Scientist: The target is a bacterial NADPH-dependent 7-cyano-7-deazaguanine reductase: MSNKSAYEDLQKHVRSLKTPEIEVWKNQYPDKPYSVSIEIPEFTCICPKTGLPDFAFIKIEYAPDKCCIELKSFKMYTIFYRNIGIFNEHVINKILEDFVAACKPRWAKISGEFNPRGGIKTVVCREYKRK

The starting nanobody, numbered sequentially along its chain, is: QVQLQESGGGLVQAGGSLRLSCAASEHTDSFLGIGWFRQAPGKEREFVAAINTATDYTYYADSVKGRFTISRDNAKRTQYLQMSSLKPEDTAVYYCAAAREVLSVSRPEKWDYWGQGTQVTVSS

Modelled complex:
Amino acid sequence: MSNKSAYEDLQKHVRSLKTPEIEVWKNQYPDKPYSVSIEIPEFTCICPKTGLPDFAFIKIEYAPDKCCIELKSFKMYTIFYRNIGIFNEHVINKILEDFVAACKPRWAKISGEFNPRGGIKTVVCREYKRK
Amino acid sequence: QVQLQESGGGLVQAGGSLRLSCAASEHTDSFLGIGWFRQAPGKEREFVAAINTATDYTYYADSVKGRFTISRDNAKRTQYLQMSSLKPEDTAVYYCAAAREVLSVSRPEKWDYWGQGTQVTVSS
Repeated sequence: MSNKSAYEDLQKHVRSLKTPEIEVWKNQYPDKPYSVSIEIPEFTCICPKTGLPDFAFIKIEYAPDKCCIELKSFKMYTIFYRNIGIFNEHVINKILEDFVAACKPRWAKISGEFNPRGGIKTVVCREYKRK
Repeated sequence: QVQLQESGGGLVQAGGSLRLSCAASEHTDSFLGIGWFRQAPGKEREFVAAINTATDYTYYADSVKGRFTISRDNAKRTQYLQMSSLKPEDTAVYYCAAAREVLSVSRPEKWDYWGQGTQVTVSS
């Protein structure tokens, strides 16, 4: 018989999880291809199985189109996860989906390097490209 | 000067529908954000719905999700709020708003242009 933690049921609904707003501002160079790299070296969320914290270094790169991410709001967005039980794979996908929904970049890439647990280190990566 | 003018407000019975319109002096693509706020007597102005015109992503307050739909017609310089399943709690002055360069649904002070408001009253 499996024991469910209080956090496991969120995983079924992770894509609809209500999160703080990621604000955006108008890119004044929409005709110039450039990229922005954002690093979050102390990202934290909660392991759904154990209730203990997971730690990660997260890097996001993106090429802005019409709008850019407002960094203070994005910082608050990432801090929200400190009390959220979410699998490493799910949180990286959720962040990229929310990021892309906010600013619709030409492309974006995310990687999350999670600290080892149980002798296993997980690195989760995902890319978005506009068609 | 940017001008926004709401129309379509009025008195409606609970469960009814209303469509609000907002005519702008510029095409909606000239703004990063377009949307609606409302203010009931004795309460602070609250967010209702918005569109990010760069991405076409739509935002809704939890209290209106599933009942209200925001849309726009860029060529007609108009945004719309279709309201369905109206409740007495929806009674408020509804304001059309636009933001030129910064979009924030949680901070009304970031919105640059406002209409004068249209009253919506929902009777039980």

Colleague: All structures and outcomes here are predictions about the interface, and none has been checked by experiment.

Scientist: The first candidate carries Asn52Trp and Thr55Leu in the binder's CDR2. Asn52 hydrogen-bonds to the backbone of target Ala102, and Thr55 rests against target Cys103 and Lys104. What happens?

Colleague: Predicted affinity decreases sharply, and no reliable pose emerges. The larger side chains may crowd this patch, though neither can be singled out. The starting nanobody remains the working design.

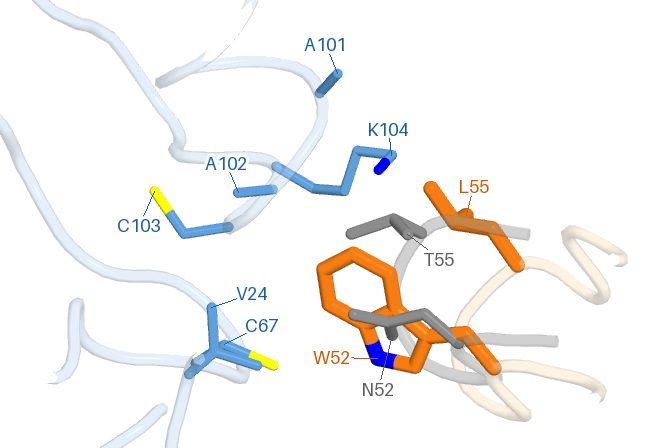
Asn52Trp and Thr55Leu near target Ala102, Cys103 and Lys104, with old side chains gray, new ones orange and target residues blue. Each close-up shows one of several predicted models, with close polar atoms joined by dashes; only those that persist from model to model count as bonds in the text.

Scientist: What about Tyr57Lys with Leu103Ile? Tyr57 lies against target Ala101, while Leu103, in CDR3, shares a backbone hydrogen bond with target Val24.

Colleague: The candidate ranks about level and is not kept. Lys57 hydrogen-bonds to Ala101's backbone, and Ile103 retains the Val24 bond, which needs no particular side chain. Binder Ala54 gains a hydrogen bond while Asn52 loses one, so gains and losses may cancel.

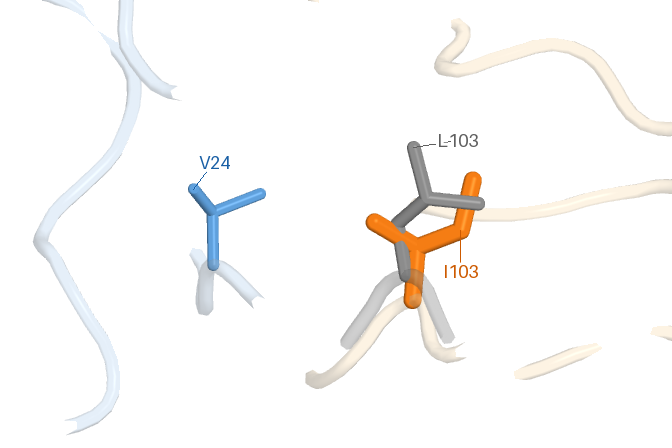
Leu103Ile beside target Val24.

Scientist: And Thr55Gly with Tyr57Gly, removing the side chains that meet target Cys103, Lys104 and Ala101?

Colleague: The predicted effect is neutral, so the working design stands. Neither glycine holds a lasting contact, and binder Asn52 loses its hydrogen bond. Those CDR2 contacts appear dispensable.

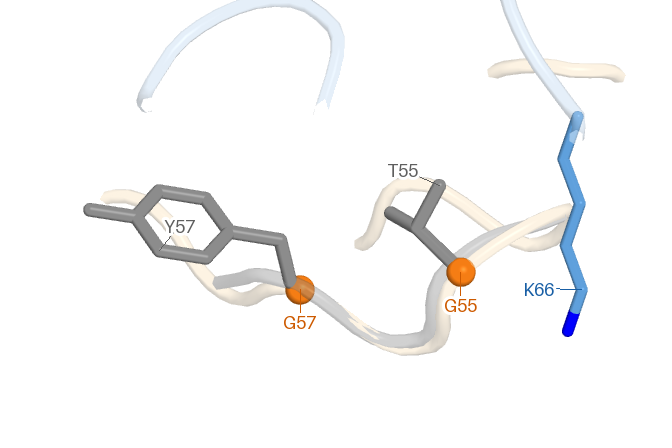
Thr55Gly and Tyr57Gly near target Lys66, with the old binder laid onto the new pose.

Scientist: Take Leu32Ser with Glu101Phe. Leu32, in CDR1, sits against target Val24 and Trp25, and Glu101 lies along target Lys26, bonded backbone to backbone.

Colleague: That is computed to be strongly unfavorable, with no dependable placement of the binder. Serine may give up useful hydrophobic contact, or phenylalanine may fit poorly; the pair cannot tell us which.

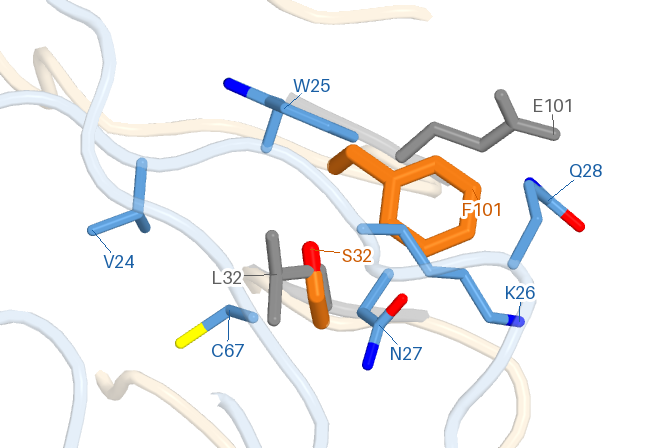
Leu32Ser and Glu101Phe near target Val24, Trp25 and Lys26, with the variant laid onto the earlier design's pose.

Scientist: Binder Ser104 nestles against target Glu23 and hydrogen-bonds to it. What does Ser104Asp do?

Colleague: It is predicted to impair binding severely, leaving the pose uncertain. A likely cause is repulsion between the new carboxylate and the target's Glu21 and Glu23.

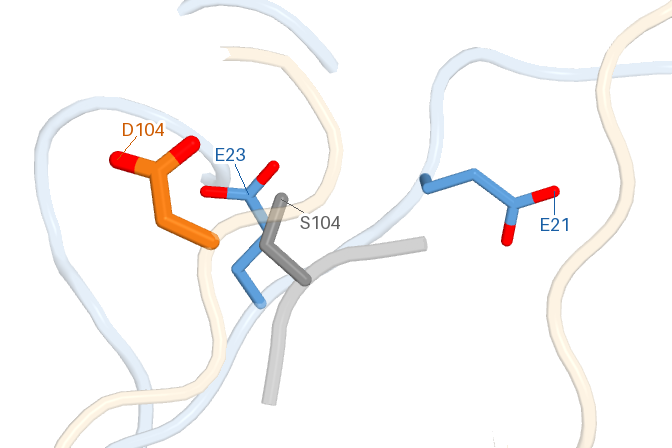
Ser104Asp beside target Glu21 and Glu23.

Scientist: And Ser104Tyr, at the same position facing target Glu23?

Colleague: It ranks far lower, also without a trustworthy pose. Tyrosine keeps a hydroxyl, but its rigid ring probably carries that group too far out to replace serine's hydrogen bond.

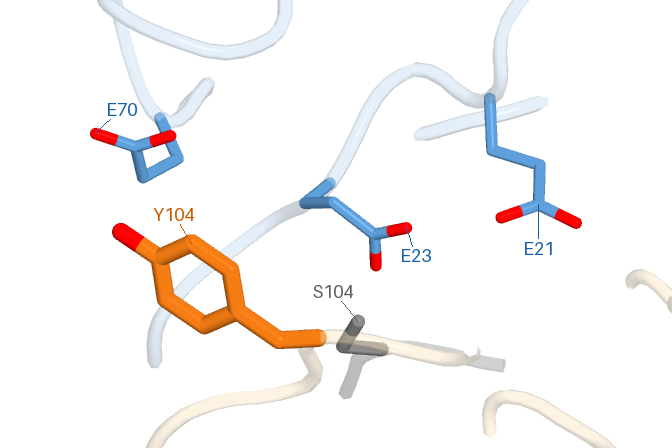
Ser104Tyr near target Glu21, Glu23 and Glu70.

Scientist: How about Ala54Trp with Ser104Arg? Ala54 touches target Lys66, and Ser104 has its bond to target Glu23.

Colleague: The predicted effect is negative. Trp54 spreads over target Asp65, Lys66, Cys67 and Lys104, and Arg104 forms salt bridges with target Glu23 and Glu70. However, binder Val105 and Ser106 lose their backbone hydrogen bonds to target Glu21, which may outweigh the added contacts.

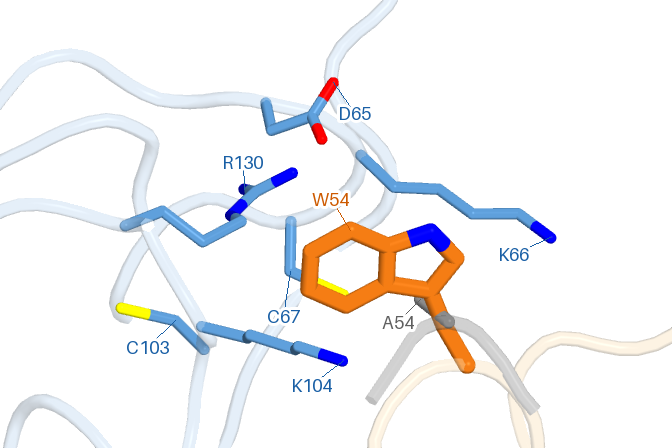
Ala54Trp among target Asp65, Lys66, Cys67 and Lys104.

Scientist: Consider Glu101Gln with Val102Arg. Glu101 has the backbone bond to target Lys26, while Val102 only grazes target Val24 and Trp25.

Colleague: Predicted affinity increases, and this becomes the working design. Gln101 keeps the backbone bond and adds a hydrogen bond to target Gln28. Arg102 forms salt bridges with target Glu23 and Glu70, and the bonds to target Glu21 survive. Removing an acid and adding a base plausibly suits this acidic surface, though the edits' shares are unknown.

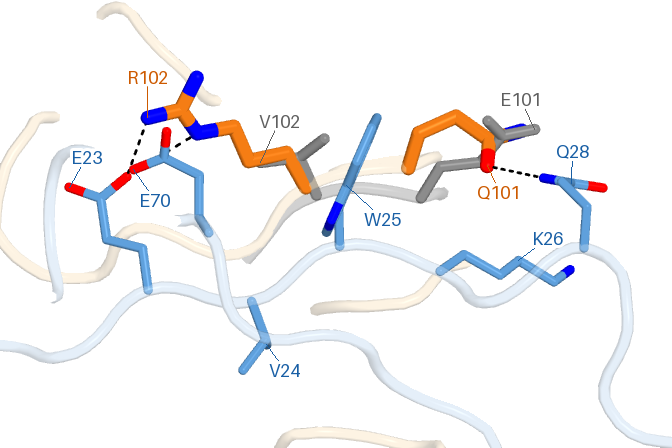
Glu101Gln and Val102Arg with target Glu23, Lys26, Gln28 and Glu70.

Scientist: What of Leu32Phe with Leu103Glu? Leu32 contacts target Val24 and Trp25, and Leu103 pairs with Val24's backbone.

Colleague: This candidate ranks lower than the new working design. Phe32 additionally reaches target Lys26 and Cys67, Glu103 keeps the backbone bond, and the CDR2 contacts shift. The ring may nudge the binder aside, or the extra acid may be unwelcome near the target's glutamates.

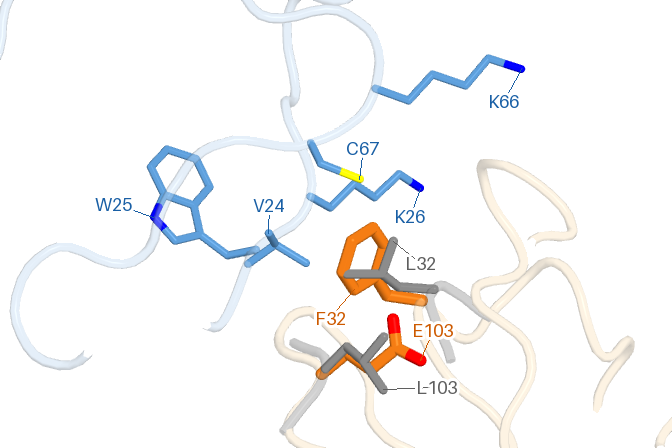
Leu32Phe and Leu103Glu near target Val24, Trp25, Lys26 and Cys67.

Scientist: Binder Thr55 now leans on target Lys104. How does Thr55Ala fare?

Colleague: Predicted affinity is essentially unchanged, and threonine stays. Ala55 merely brushes the target from Ala101 to Lys104, again suggesting that threonine contributes little.

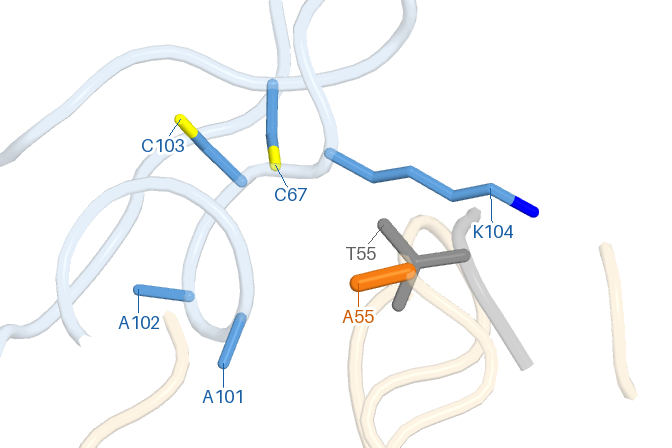
Thr55Ala beside target Ala101, Ala102, Cys103 and Lys104.

Scientist: And Tyr59Ile with Gln101Ile? Tyr59 skims target Ala102, while Gln101 bonds to target Lys26 and Gln28.

Colleague: The pair is computed to be neutral and is not adopted. Ile59 makes no persistent contact. Ile101 loses the Gln28 bond but keeps the backbone bond to Lys26, which may be the more important one.

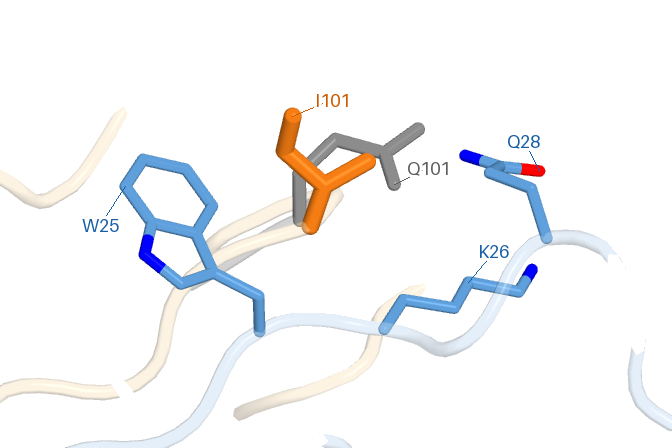
Gln101Ile near target Trp25, Lys26 and Gln28.

Scientist: Suppose Leu32Thr comes with Ser104Arg, changing the leucine against target Val24 and Trp25 and the serine bonded to target Glu23.

Colleague: The predicted effect is strongly negative, and no convincing complex forms. Arg104 allowed a pose earlier, so the loss of leucine is a suspect. But the binder now also has Arg102, and the two arginines might compete for the same glutamates.

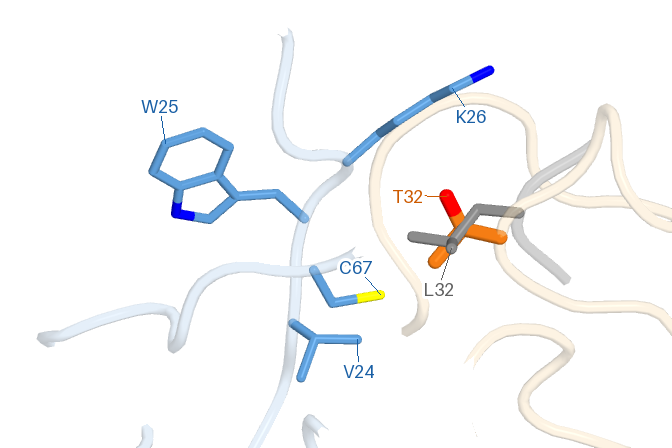
Leu32Thr near target Val24, Trp25, Lys26 and Cys67.

Scientist: What about Tyr57Trp with Ser104Lys? The old residues meet target Ala101 and Glu23, respectively.

Colleague: Predicted affinity decreases. Trp57 hardly reaches Ala101, and the binder's new Lys104 lies against target Glu21 and Glu23 without serine's hydrogen bond. Binder Lys110 replaces Arg107 in a salt bridge to Glu23, and Arg102 sits less closely against target Glu70. The longer side chain at 104 may unsettle this network.

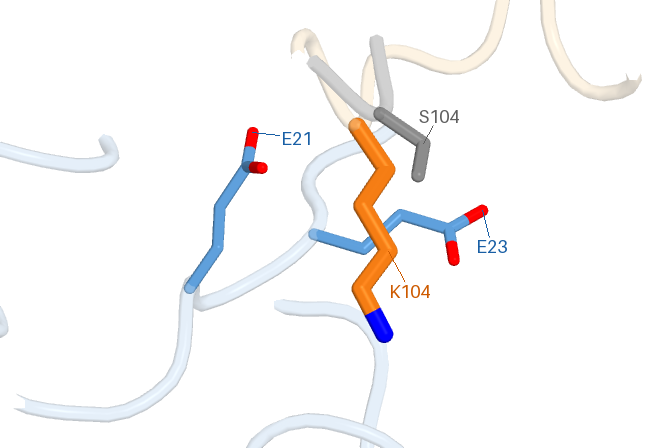
Ser104Lys beside target Glu21 and Glu23.

Scientist: And Ser104Asn alone, offering target Glu23 another neutral hydrogen-bond donor?

Colleague: It is computed to be unfavorable. Asn104 does bond to Glu23, and binder Lys110 again takes over from Arg107, but Arg102 loses its salt bridge to target Glu70. Even modest extra bulk here seems to disturb the neighbors.

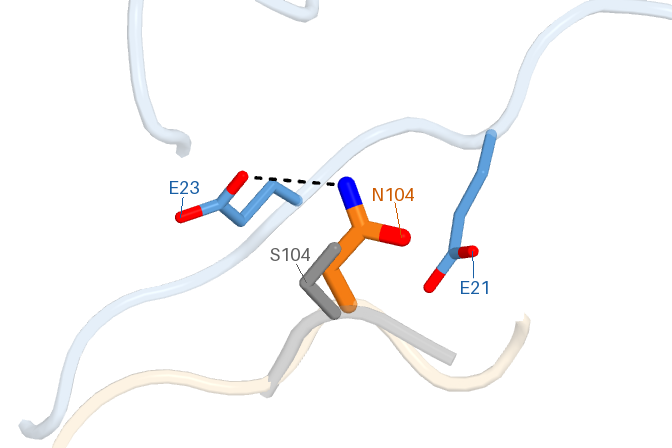
Ser104Asn beside target Glu21 and Glu23.

Scientist: What does Tyr59Asp do, given the tyrosine's glancing contact with target Ala102?

Colleague: The ranking hardly moves, so tyrosine stays. Asp59 has no stable partner on the target, which probably explains why an acid is tolerated here.

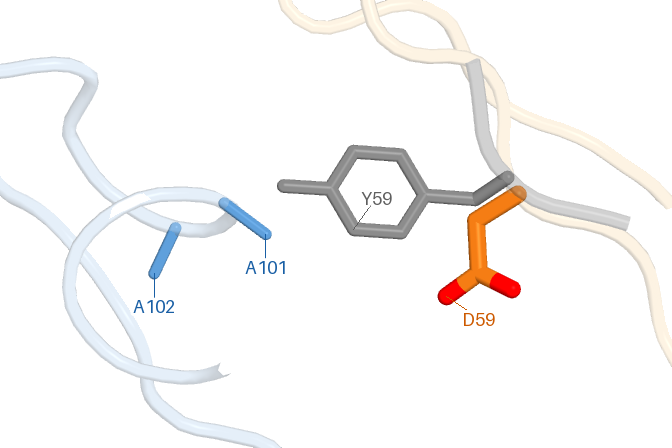
Tyr59Asp near target Ala101 and Ala102.

Scientist: How about Thr55Ile, where the threonine rests on target Lys104?

Colleague: It is predicted to improve binding and joins the working design. Ile55 still contacts Lys104, binder Ala54 gains a backbone hydrogen bond to target Lys66, and Tyr57 eases away from target Ala101. Isoleucine keeps threonine's branched shape but is more hydrophobic, so it may cover the lysine's carbon chain better than threonine or alanine. The earlier leucine came with Asn52Trp, so it offers no clean comparison.

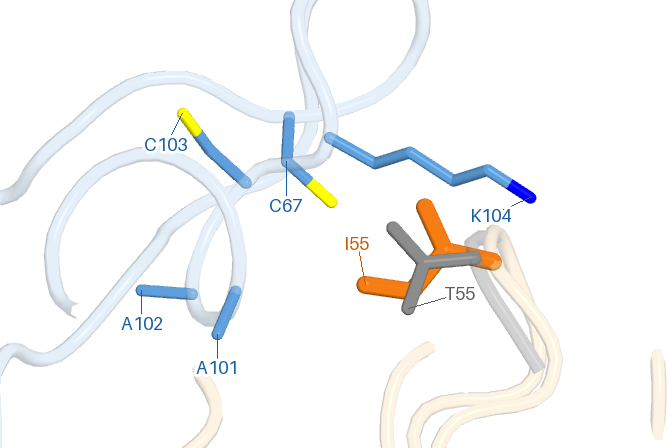
Thr55Ile near target Cys67, Cys103 and Lys104.

Scientist: And Tyr57Arg with Arg107Ser? At this point Tyr57 only brushes target Ala101, and Arg107 scarcely meets target Glu23.

Colleague: The candidate ranks higher, and both edits are carried forward. Arg57 lies against Ala101 and hydrogen-bonds to its backbone, while Ser107 stays marginal. Binder Ile55 now also reaches target Cys103, and Lys110 forms a salt bridge with Glu23. Arg57 may secure CDR2 while Ser107 makes room for Lys110, but neither edit is tested alone.

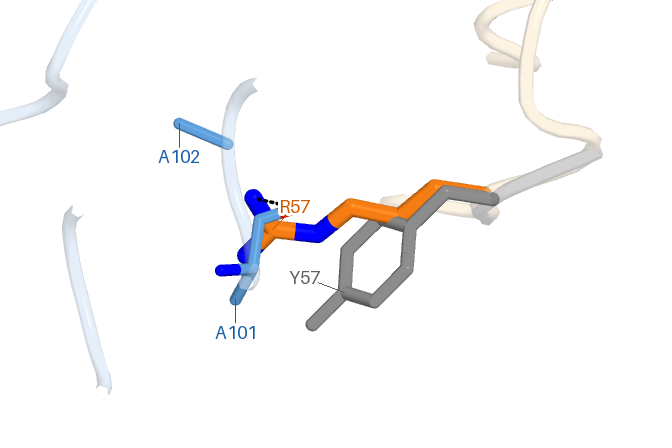
Tyr57Arg beside target Ala101 and Ala102.

Scientist: Which design comes out best overall?

Colleague: The one with Thr55Ile, Tyr57Arg, Glu101Gln, Val102Arg and Arg107Ser. It ranks far higher than the start and has a confidently predicted interface: QVQLQESGGGLVQAGGSLRLSCAASEHTDSFLGIGWFRQAPGKEREFVAAINTAIDRTYYADSVKGRFTISRDNAKRTQYLQMSSLKPEDTAVYYCAAARQRLSVSSPEKWDYWGQGTQVTVSS

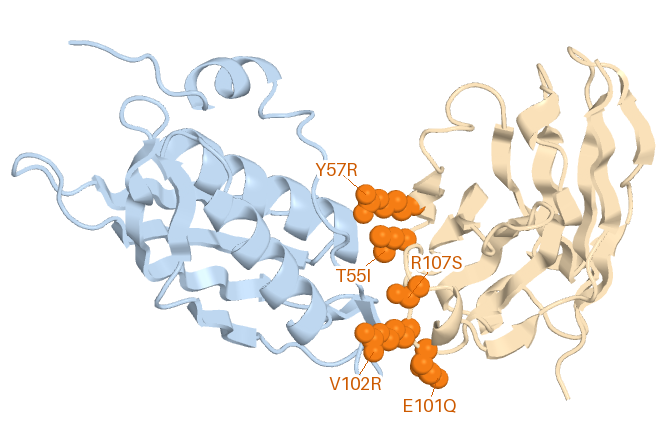
The final complex, with the target pale blue, the binder pale orange and side chains that differ from the start as orange spheres.

Scientist: So what does this target want from a binder?

Colleague: The predictions favor a CDR3 held by backbone hydrogen bonds, from binder positions 101 and 103 to target Lys26 and Val24, and from 105 and 106 to target Glu21. Around that, they favor a neutral residue at 101 and positive charge facing the acidic patch, with binder Arg102 reaching target Glu23 and Glu70, and Lys110 reaching Glu23. Binder position 104 does best as a small serine, since every candidate replacing it ranks lower, even with a positive charge.

Outside CDR3, they favor binder Leu32 against target Val24 and Trp25, although its replacements all come with other edits. They also favor hydrophobic isoleucine at 55 against target Lys104, and arginine at 57 bonding to target Ala101, at least alongside Ser107. Binder position 59 appears tolerant.

The predictions argue against acid or bulk at binder position 104 and, less certainly, against a small polar residue at 32, an acid at 103 or tryptophan at 52. Extra contacts seem not to pay when they come at the cost of CDR3's hydrogen bonds to target Glu21.